# Designing a nanobody against FliT

The target, flagellar protein FliT: MSIFNQLGDLDHRLQSVLENDELDTEEIHLLVDKREQIITKLIAACQRNPNLKQSDEWLQVEQSTRRIATHMQTKTDQLGLELRKYRHGRKSLQQYQKFI

The starting nanobody, numbered sequentially along its chain: QVQLVESGGGVVQTGDSLMLSCTVSGHIPSTYAMGWFRQTPRKQREFVAAISRVFVITIYGNSVKGRFTVSRDNAKNMVYLRMNSLKPEDTAVYFCAVGGFWGLYLGSPDAADYWGQGTQVTVSS

Backbone model:
């Protein structure tokens, strides 16, 4: 499955989760973390093949990123508070794991 | 170590334009975004603008939308804020910020991992 297909499937799921009446913030965190991992792979692929940045698929990823960011911003007060709590807990776990 | 250095602040008159710059040195994740926050005395830091380092995507706070433009130069590792039609209400210390992609886009100051020391912008009437 291509990087672009993986992002498309993930973004469709993320938009669906963001439209729920009750936000599943744990799933949103997991989807966003996975999205960052896939984007990192896309950046590496663009270094090997710069023409990817001129593709329709790249434009679709850019547009989808904008739509998701806008959607999250419309829910900013509630989503931002819950996501900040989860992010702080995750940093603490990572620091703990370094000492083990 | 990561360091952020702002420049370009100063005293201007209502209606003037000003451009802030921020140089980012050190190693940051490729997916991190860059942005600007501002703070007046007795208030929390207010989100101003953020820009993706990967895509051509910008997000603005409602109070600056249409007047401010955020931009970047990835080769120089710099982020800029062009502020047009300045008002006295824009008077603040402006902070450069670098942090996680969507956390910064949500305008969350807690998502910024790195901050500059700030540059004062004062808009007189």
């Amino acid at each position: 499955m291509s990087i672009f297909n993986q992002l498309g499937d993930l973004d469709h799921r993320l938009q669906s989760v963001l439209e729920n009446d009750e936000l599943d913030t744990e799933e949103i965190h997991l989807l966003v973390d996975k999205r960052e991992q896939i984007i990192t792979k896309l950046i590496a692929a663009c270094q090997r093949n710069p023409n990817l940045k001129q593709s329709d698929e790249w434009l679709q990823v850019e547009q989808s990123t904008r739509r998701i960011a806008t959607h999250m911003q419309t829910k900013t007060d509630q989503l931002g508070l819950e996501l900040r709590k989860y992010r702080h807990g995750r940093k603490s776990l990572q620091q703990y794991q370094k000492f083990i | 170590q990561v360091q952020l250095v702002e420049s370009g602040g100063g005293v201007v008159q209502t209606g003037d334009s000003l451009m802030l710059s921020c140089t980012v040195s050190g190693h940051i994740p490729s997916t991190y975004a860059m942005g600007w926050f501002r703070q007046t005395p007795r208030k929390q830091r207010e989100f101003v603008a953020a820009i993706s380092r990967v895509f051509v995507i910008t997000i603005y706070g409602n109070s600056v939308k249409g007047r401010f433009t955020v931009s970047r130069d990835n080769a120089k590792n710099m982020v800029y804020l062009r502020m047009n039609s300045l008002k006295p209400e824009d008077t603040a210390v402006y902070f450069c910020a670098v942090g996680g992609f969507w956390g910064l886009y949500l305008g969350s100051p807690d998502a910024a991992d790195y901050w500059g020391q700030g540059t004062q912008v004062t808009v007189s009437s």

All structures and substitution effects here are computed predictions, not measurements.

## 1. F101P, G103A and S108D

In the binder's CDR3, Phe101 grazes target Glu36, Gly103 has no steady contact, and Ser108 rests against target Arg84. Would ordering F101P, G103A and S108D give me a better binder than I have now?

No, an equivalent one is predicted, so the starting design remains the running best. Pro101 packs against target Glu36, Asp108 forms a salt bridge with target Arg84, and Ala103 stays free. Binder Trp102 and Leu106 also reach target Arg35 and Leu79, respectively, yet these additions bring no net benefit.

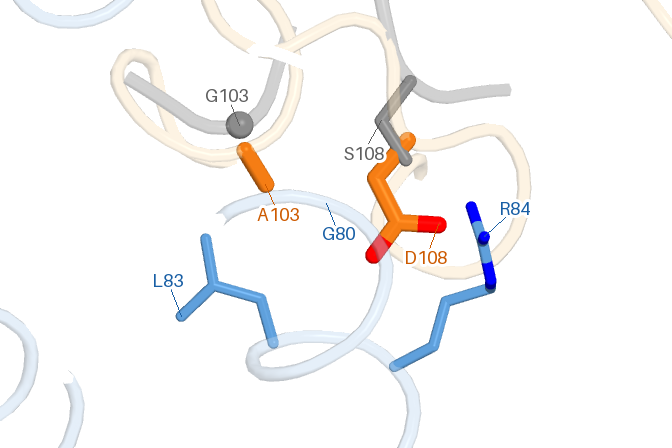
S108D and G103A near target Gly80, Leu83 and Arg84, with old side chains gray, new ones orange and target residues blue. In every panel, a dashed line is a polar contact in that particular model; the description keeps to bonds found in a majority of the models.

## 2. F55R, T58D and Y105N

Phe55 in CDR2 nestles among target Ile39, Trp58, Val61, Glu62 and Thr65. Binder Thr58 has no steady partner, and CDR3's Tyr105 brushes target Ala69 and Gln73. Is the F55R, T58D and Y105N variant worse at binding than the running best?

Yes, it is predicted to be far worse. No reliable pose emerges. Putting charged arginine into a largely hydrophobic pocket is a plausible cause, though the other substitutions may contribute.

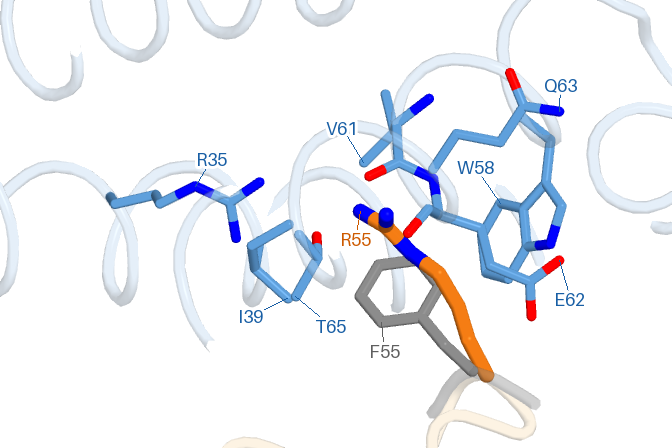
F55R, overlaid on the earlier pose, with target Ile39, Trp58, Val61, Glu62 and Thr65.

## 3. T31S, F101Y and Y105N

Thr31 in CDR1 lies against target Ile39. In CDR3, Phe101 skims target Glu36, and Tyr105 skims target Ala69 and Gln73. Is the interaction likely to be reinforced by T31S, F101Y and Y105N?

No, it is predicted to be undermined. The binder shifts, with Ser31 hydrogen-bonding to target Glu36, Tyr101 meeting target Val32 and Glu36, and Asn105 meeting target Leu79 and Leu83. Polar asparagine may suit those leucines poorly, but its effect is not isolated.

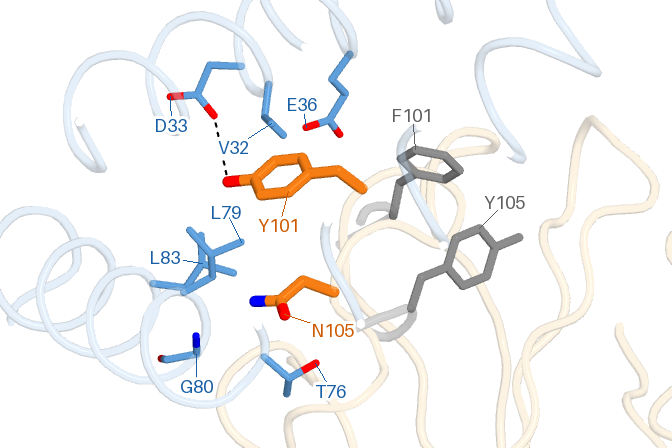
Y105N and F101Y near target Val32, Glu36, Leu79 and Leu83, with the old binder overlaid on the new pose.

## 4. T31I, W102T and Y105L

Binder Thr31 contacts target Ile39, CDR3's Trp102 leans on target Val32 and Met72, and Tyr105 just reaches target Ala69 and Gln73. Would T31I, W102T and Y105L tighten or loosen the grip on the target?

Loosen it, according to the prediction. In a shifted pose, Ile31 touches target Ile39 and Ile43, while Leu105 has no steady partner. Thr102 keeps tryptophan's neighbors and adds hydrogen bonds to target Glu36. Losing the aromatic rings may cost more than these bonds return.

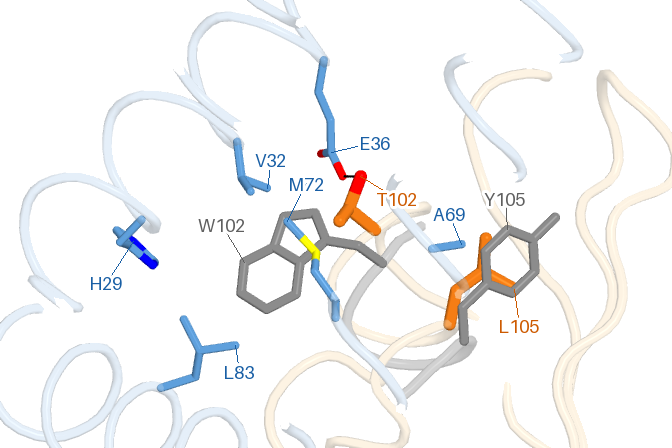
W102T and Y105L with target Val32, Glu36, Ala69 and Met72.

## 5. I57N, F101Q and D113Y

Ile57 in CDR2 sits against target Thr65 and Arg66. CDR3's Phe101 and Asp113 lightly touch target Glu36 and Lys91, respectively. True or false: combining I57N, F101Q and D113Y strengthens binding.

False; predicted binding gets weaker. The binder cannot be placed with confidence, so its contacts are unknown. Replacing isoleucine with a polar amide could spoil CDR2's packing, although any of the substitutions might be responsible.

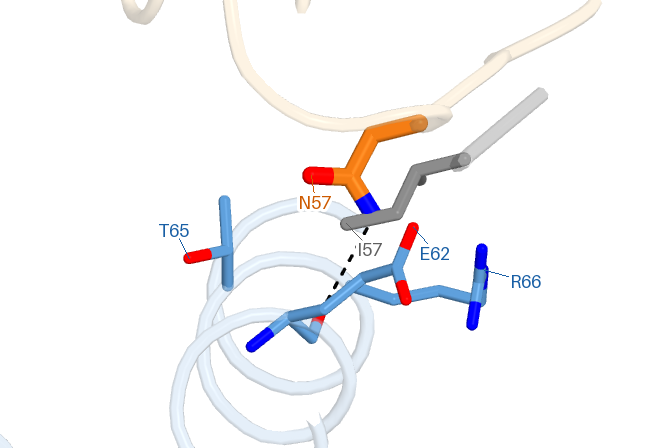
I57N with target Glu62, Thr65 and Arg66.

## 6. S30K

Ser30 in CDR1 rests on target Ile43. Is S30K likely to make the binder stickier toward the target?

No, predicted binding is about the same, and serine stays. Lys30 still touches target Ile43, and the pose shifts, with binder Trp102 gaining a hydrogen bond to target Glu36. The position seems to tolerate a long, charged side chain without profiting from it.

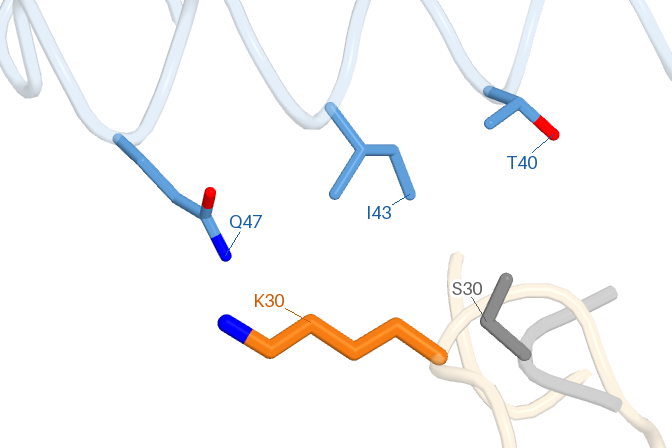
S30K with target Thr40, Ile43 and Gln47.

## 7. F55H

Binder Phe55 occupies the pocket formed by target Ile39, Trp58, Val61, Glu62 and Thr65. Would ordering F55H give me a better binder than I have now?

No, a far worse one is predicted, with no dependable pose. This substitution stands alone, so the loss traces to position 55. Histidine is aromatic but smaller and more polar, suggesting that the pocket needs hydrophobic bulk rather than just a ring.

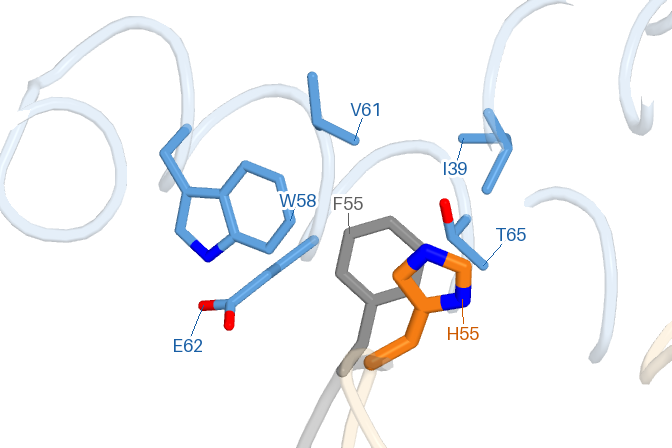
F55H with target Ile39, Trp58, Val61, Glu62 and Thr65.

## 8. F55S, I57L and S108L

Binder Phe55 fills the pocket beside target Trp58, Ile57 contacts target Thr65 and Arg66, and Ser108 meets target Arg84. Is the F55S, I57L and S108L variant worse at binding than the running best?

Yes, computed binding is far worse, and the pose is uncertain. Given the F55H result, small, polar serine is the leading suspect. The leucines cannot be judged separately.

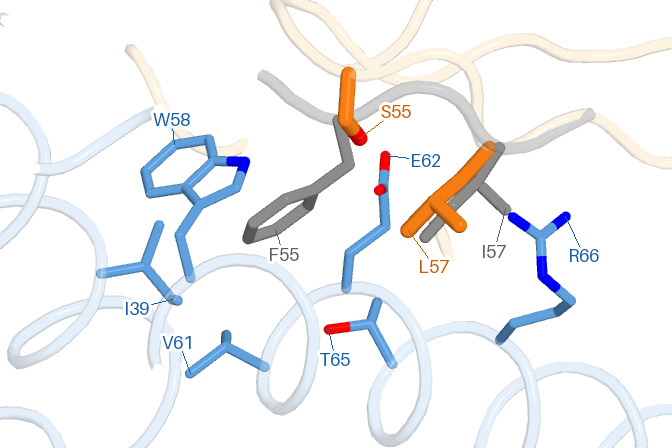
F55S and I57L, overlaid on the earlier pose, with target Ile39, Trp58, Thr65 and Arg66.

## 9. W102F

Trp102 in CDR3 lies against target Val32 and Met72. Is the interaction likely to be reinforced by W102F?

Yes, it is predicted to be reinforced, and this design becomes the running best. The pose shifts, and Phe102 settles among target Val32, Arg35, Thr65, Ile68, Ala69 and Met72. Binder Leu106 also gains target Ile28 and Val32. The smaller ring probably fits between the helices more snugly than tryptophan while remaining hydrophobic.

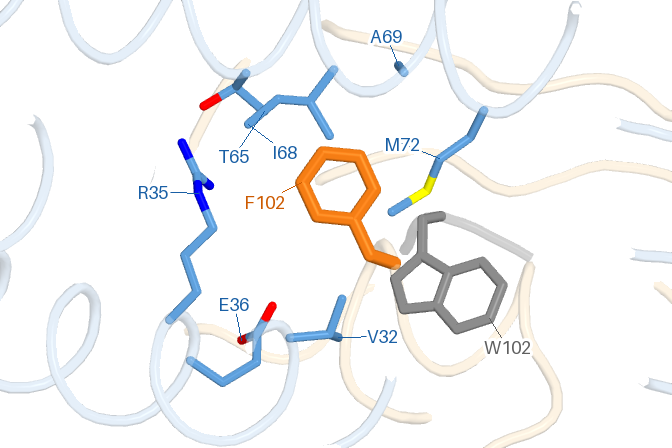
W102F with target Val32, Arg35, Thr65, Ile68, Ala69 and Met72.

## 10. F101Y, G103A and L106F

Binder Phe101 now touches target Thr65 and makes a backbone hydrogen bond to target Glu36. Gly103 grazes target Val32, while Leu106, also in CDR3, contacts target Ile28, His29, Val32, Met72 and Leu79. Would F101Y, G103A and L106F tighten or loosen the grip?

The modelled grip loosens. Tyr101 preserves the old contacts and Ala103 has no steady ones, but Phe106 retains only target Met72. The pose moves, and binder Tyr105 loses hydrogen bonds to target Thr76 and the Met72 backbone. A rigid ring may fit poorly where branched leucine sat.

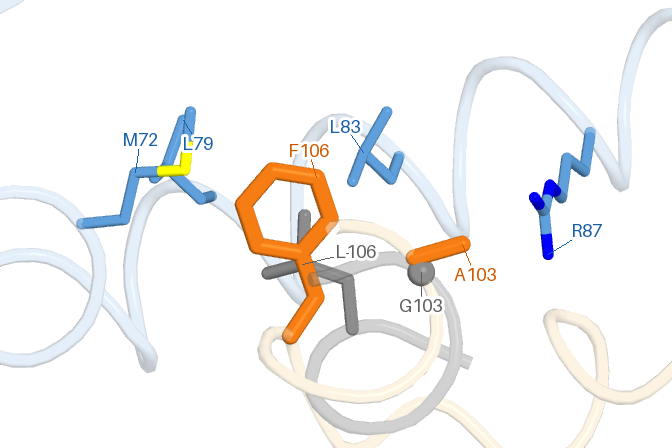
L106F and G103A near target Met72, Leu79, Leu83 and Arg87, with the old binder overlaid on the new pose.

## 11. Y32S and R53W

Neither Tyr32 in CDR1 nor Arg53 in CDR2 touches the target consistently. True or false: pairing Y32S with R53W strengthens binding.

True, predicted binding improves greatly, and both substitutions join the running best. Ser32 hydrogen-bonds to target Glu36 through backbone and side chain, while Trp53 only brushes target Ile43. Binder Thr31 loses target Ile39 and Thr40, and Phe55 loses target Thr65. The new bonds may explain the gain, but removing tyrosine's bulk or arginine's charge could also matter.

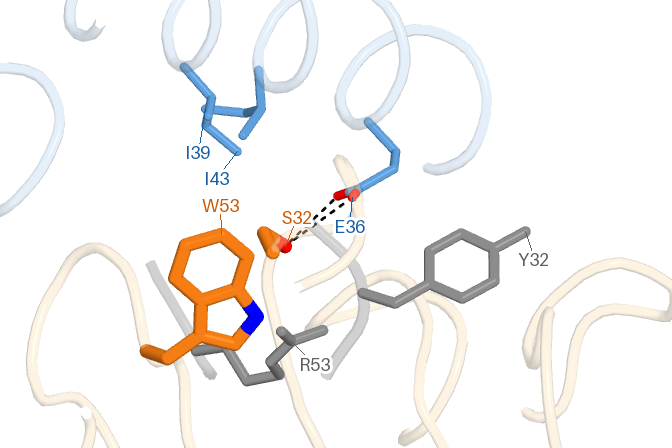
Y32S and R53W with target Glu36, Ile39 and Ile43.

## 12. S30A, Y105F and L106E

The backbone of binder Ser30 hydrogen-bonds to target Thr40. Tyr105 rests on target Met72 and hydrogen-bonds to target Thr76, while Leu106 contacts target Val32, Met72 and Leu83. Are S30A, Y105F and L106E likely to make the binder stickier?

No, it is expected to be far less sticky, and no trustworthy pose results. Glutamate brings charge to a hydrophobic patch, and phenylalanine lacks tyrosine's hydrogen-bonding hydroxyl. Either could contribute.

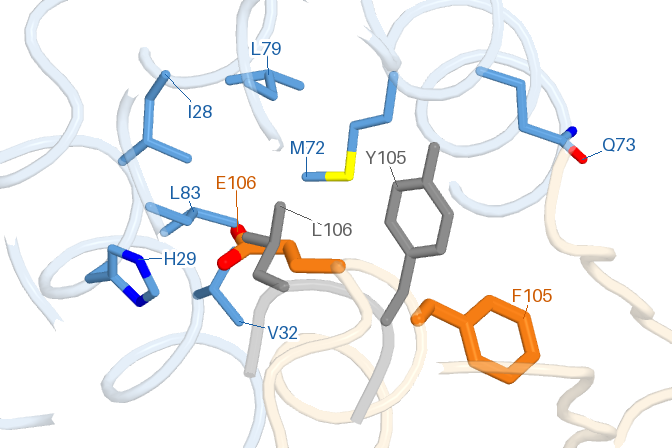
L106E and Y105F, overlaid on the earlier pose, with target Val32, Met72, Gln73 and Leu83.

## 13. G107A

Gly107 in CDR3 makes only glancing contact with target His29 and Arg87. Would ordering G107A give me a better binder than I have now?

No, the prediction is a far worse binder. Ala107 meets target Thr76 in a shifted pose, and binder Ser32 loses its hydrogen bonds to target Glu36. Glycine may allow a loop shape or close approach that even a methyl group disrupts.

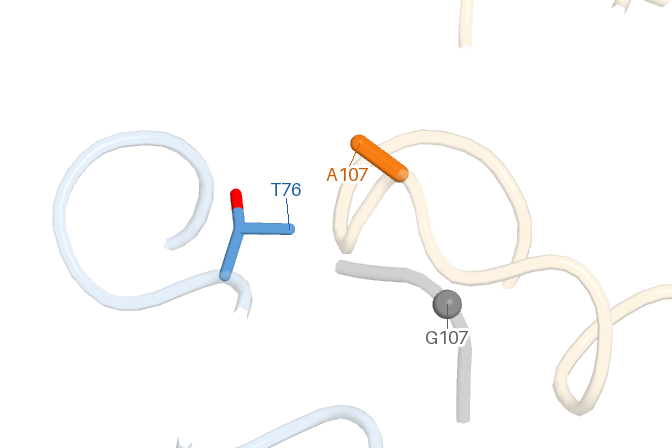
G107A near target Thr76, with the old binder overlaid on the new pose.

## 14. T31I, G103S and S108G

Binder Thr31 skims target Glu36 and Ile43, Gly103 skims target Val32, and Ser108 hydrogen-bonds to target His29. Is the T31I, G103S and S108G variant worse at binding than the running best?

No, it is predicted to be better and becomes the running best. The new residues touch lightly: Ile31 at target Ile43, Ser103 at target Val32 and Asp33, and Gly108 at target Arg87. As the pose shifts, binder Val56 gains a backbone hydrogen bond to target Glu62, Ser32 loses its backbone bond to target Glu36, and Leu106 leaves target Met72. These contacts do not clearly explain the gain.

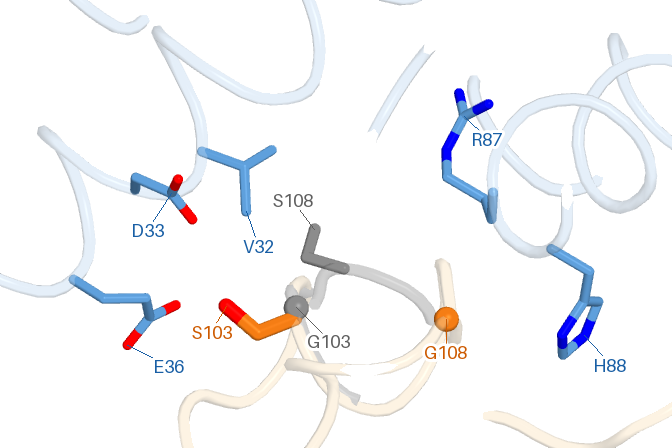
S108G and G103S near target Val32, Asp33 and Arg87, with the old binder overlaid on the new pose.

## 15. V54N, F101K and F102V

Val54 in CDR2 contacts target Ile43 and Trp58. Binder Phe101 touches target Thr65, and Phe102 fills the groove around target Val32, Ile68 and Met72. Is the interaction likely to be reinforced by V54N, F101K and F102V?

No, it is predicted to be severely undermined, leaving no reliable pose. Each substitution shrinks a hydrophobic side chain or makes it polar, so lost packing is the likely cause, though their shares are unknown.

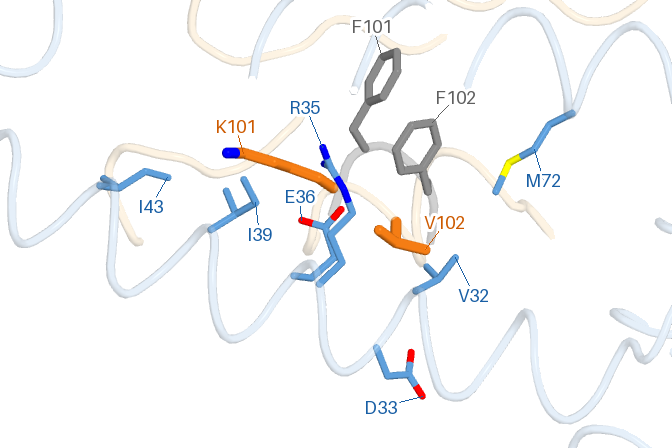
F102V and F101K, overlaid on the earlier pose, with target Val32, Arg35, Glu36 and Met72.

## 16. F55N

Binder Phe55 now sits among target Ile39, Trp58, Val61 and Glu62. Would F55N tighten or loosen the grip?

It is predicted to loosen it, so phenylalanine stays. Asn55 retains only target Glu62, to which binder Val56 loses its backbone hydrogen bond. Binder Ser30 gains target Ile43, and Tyr105 bonds to the backbone of target Met72, but these apparently cannot replace the ring's hydrophobic packing.

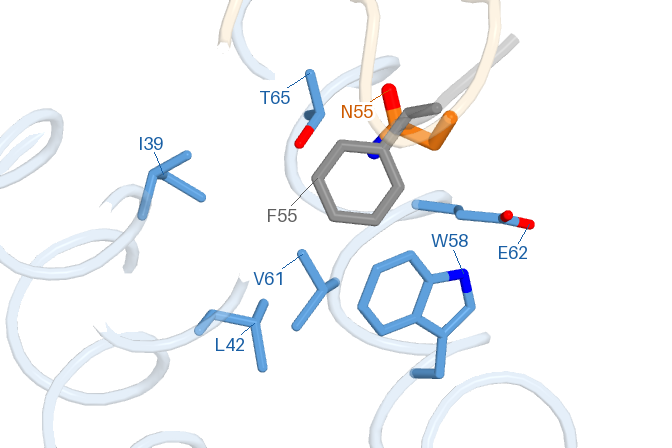
F55N with target Ile39, Trp58, Val61 and Glu62.

## What FliT wants from a binder

The best design carries T31I, Y32S, R53W, W102F, G103S and S108G, and is predicted to bind far better than the start, with a confidently modelled interface.

Its sequence: QVQLVESGGGVVQTGDSLMLSCTVSGHIPSISAMGWFRQTPRKQREFVAAISWVFVITIYGNSVKGRFTVSRDNAKNMVYLRMNSLKPEDTAVYFCAVGGFFSLYLGGPDAADYWGQGTQVTVSS

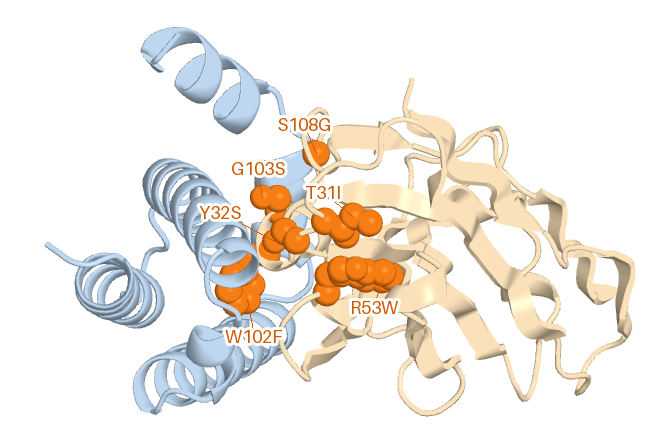
The final complex, with the target pale blue, the binder pale orange and side chains that differ from the start as orange spheres.

The predictions favor phenylalanine anchors at binder position 55, beside target Ile39, Trp58 and Val61, and at 102, between the helices bearing target Val32 and Met72. Hydrophobic binder residues Val54, Ile57, Phe101 and Leu106 pack around them.

Favored hydrogen bonds link binder Ser32 to target Glu36, Tyr105 to target Thr76, and the Val56 backbone to target Glu62 and Arg66. Ser32 is supported only together with Trp53, and Ile31, Ser103 and Gly108 only as a group.

The predictions argue most directly against polar residues at binder position 55 and against enlarging Gly107. Combined substitutions also caution against small side chains at 102, charge or a ring at 106, and replacing Tyr105.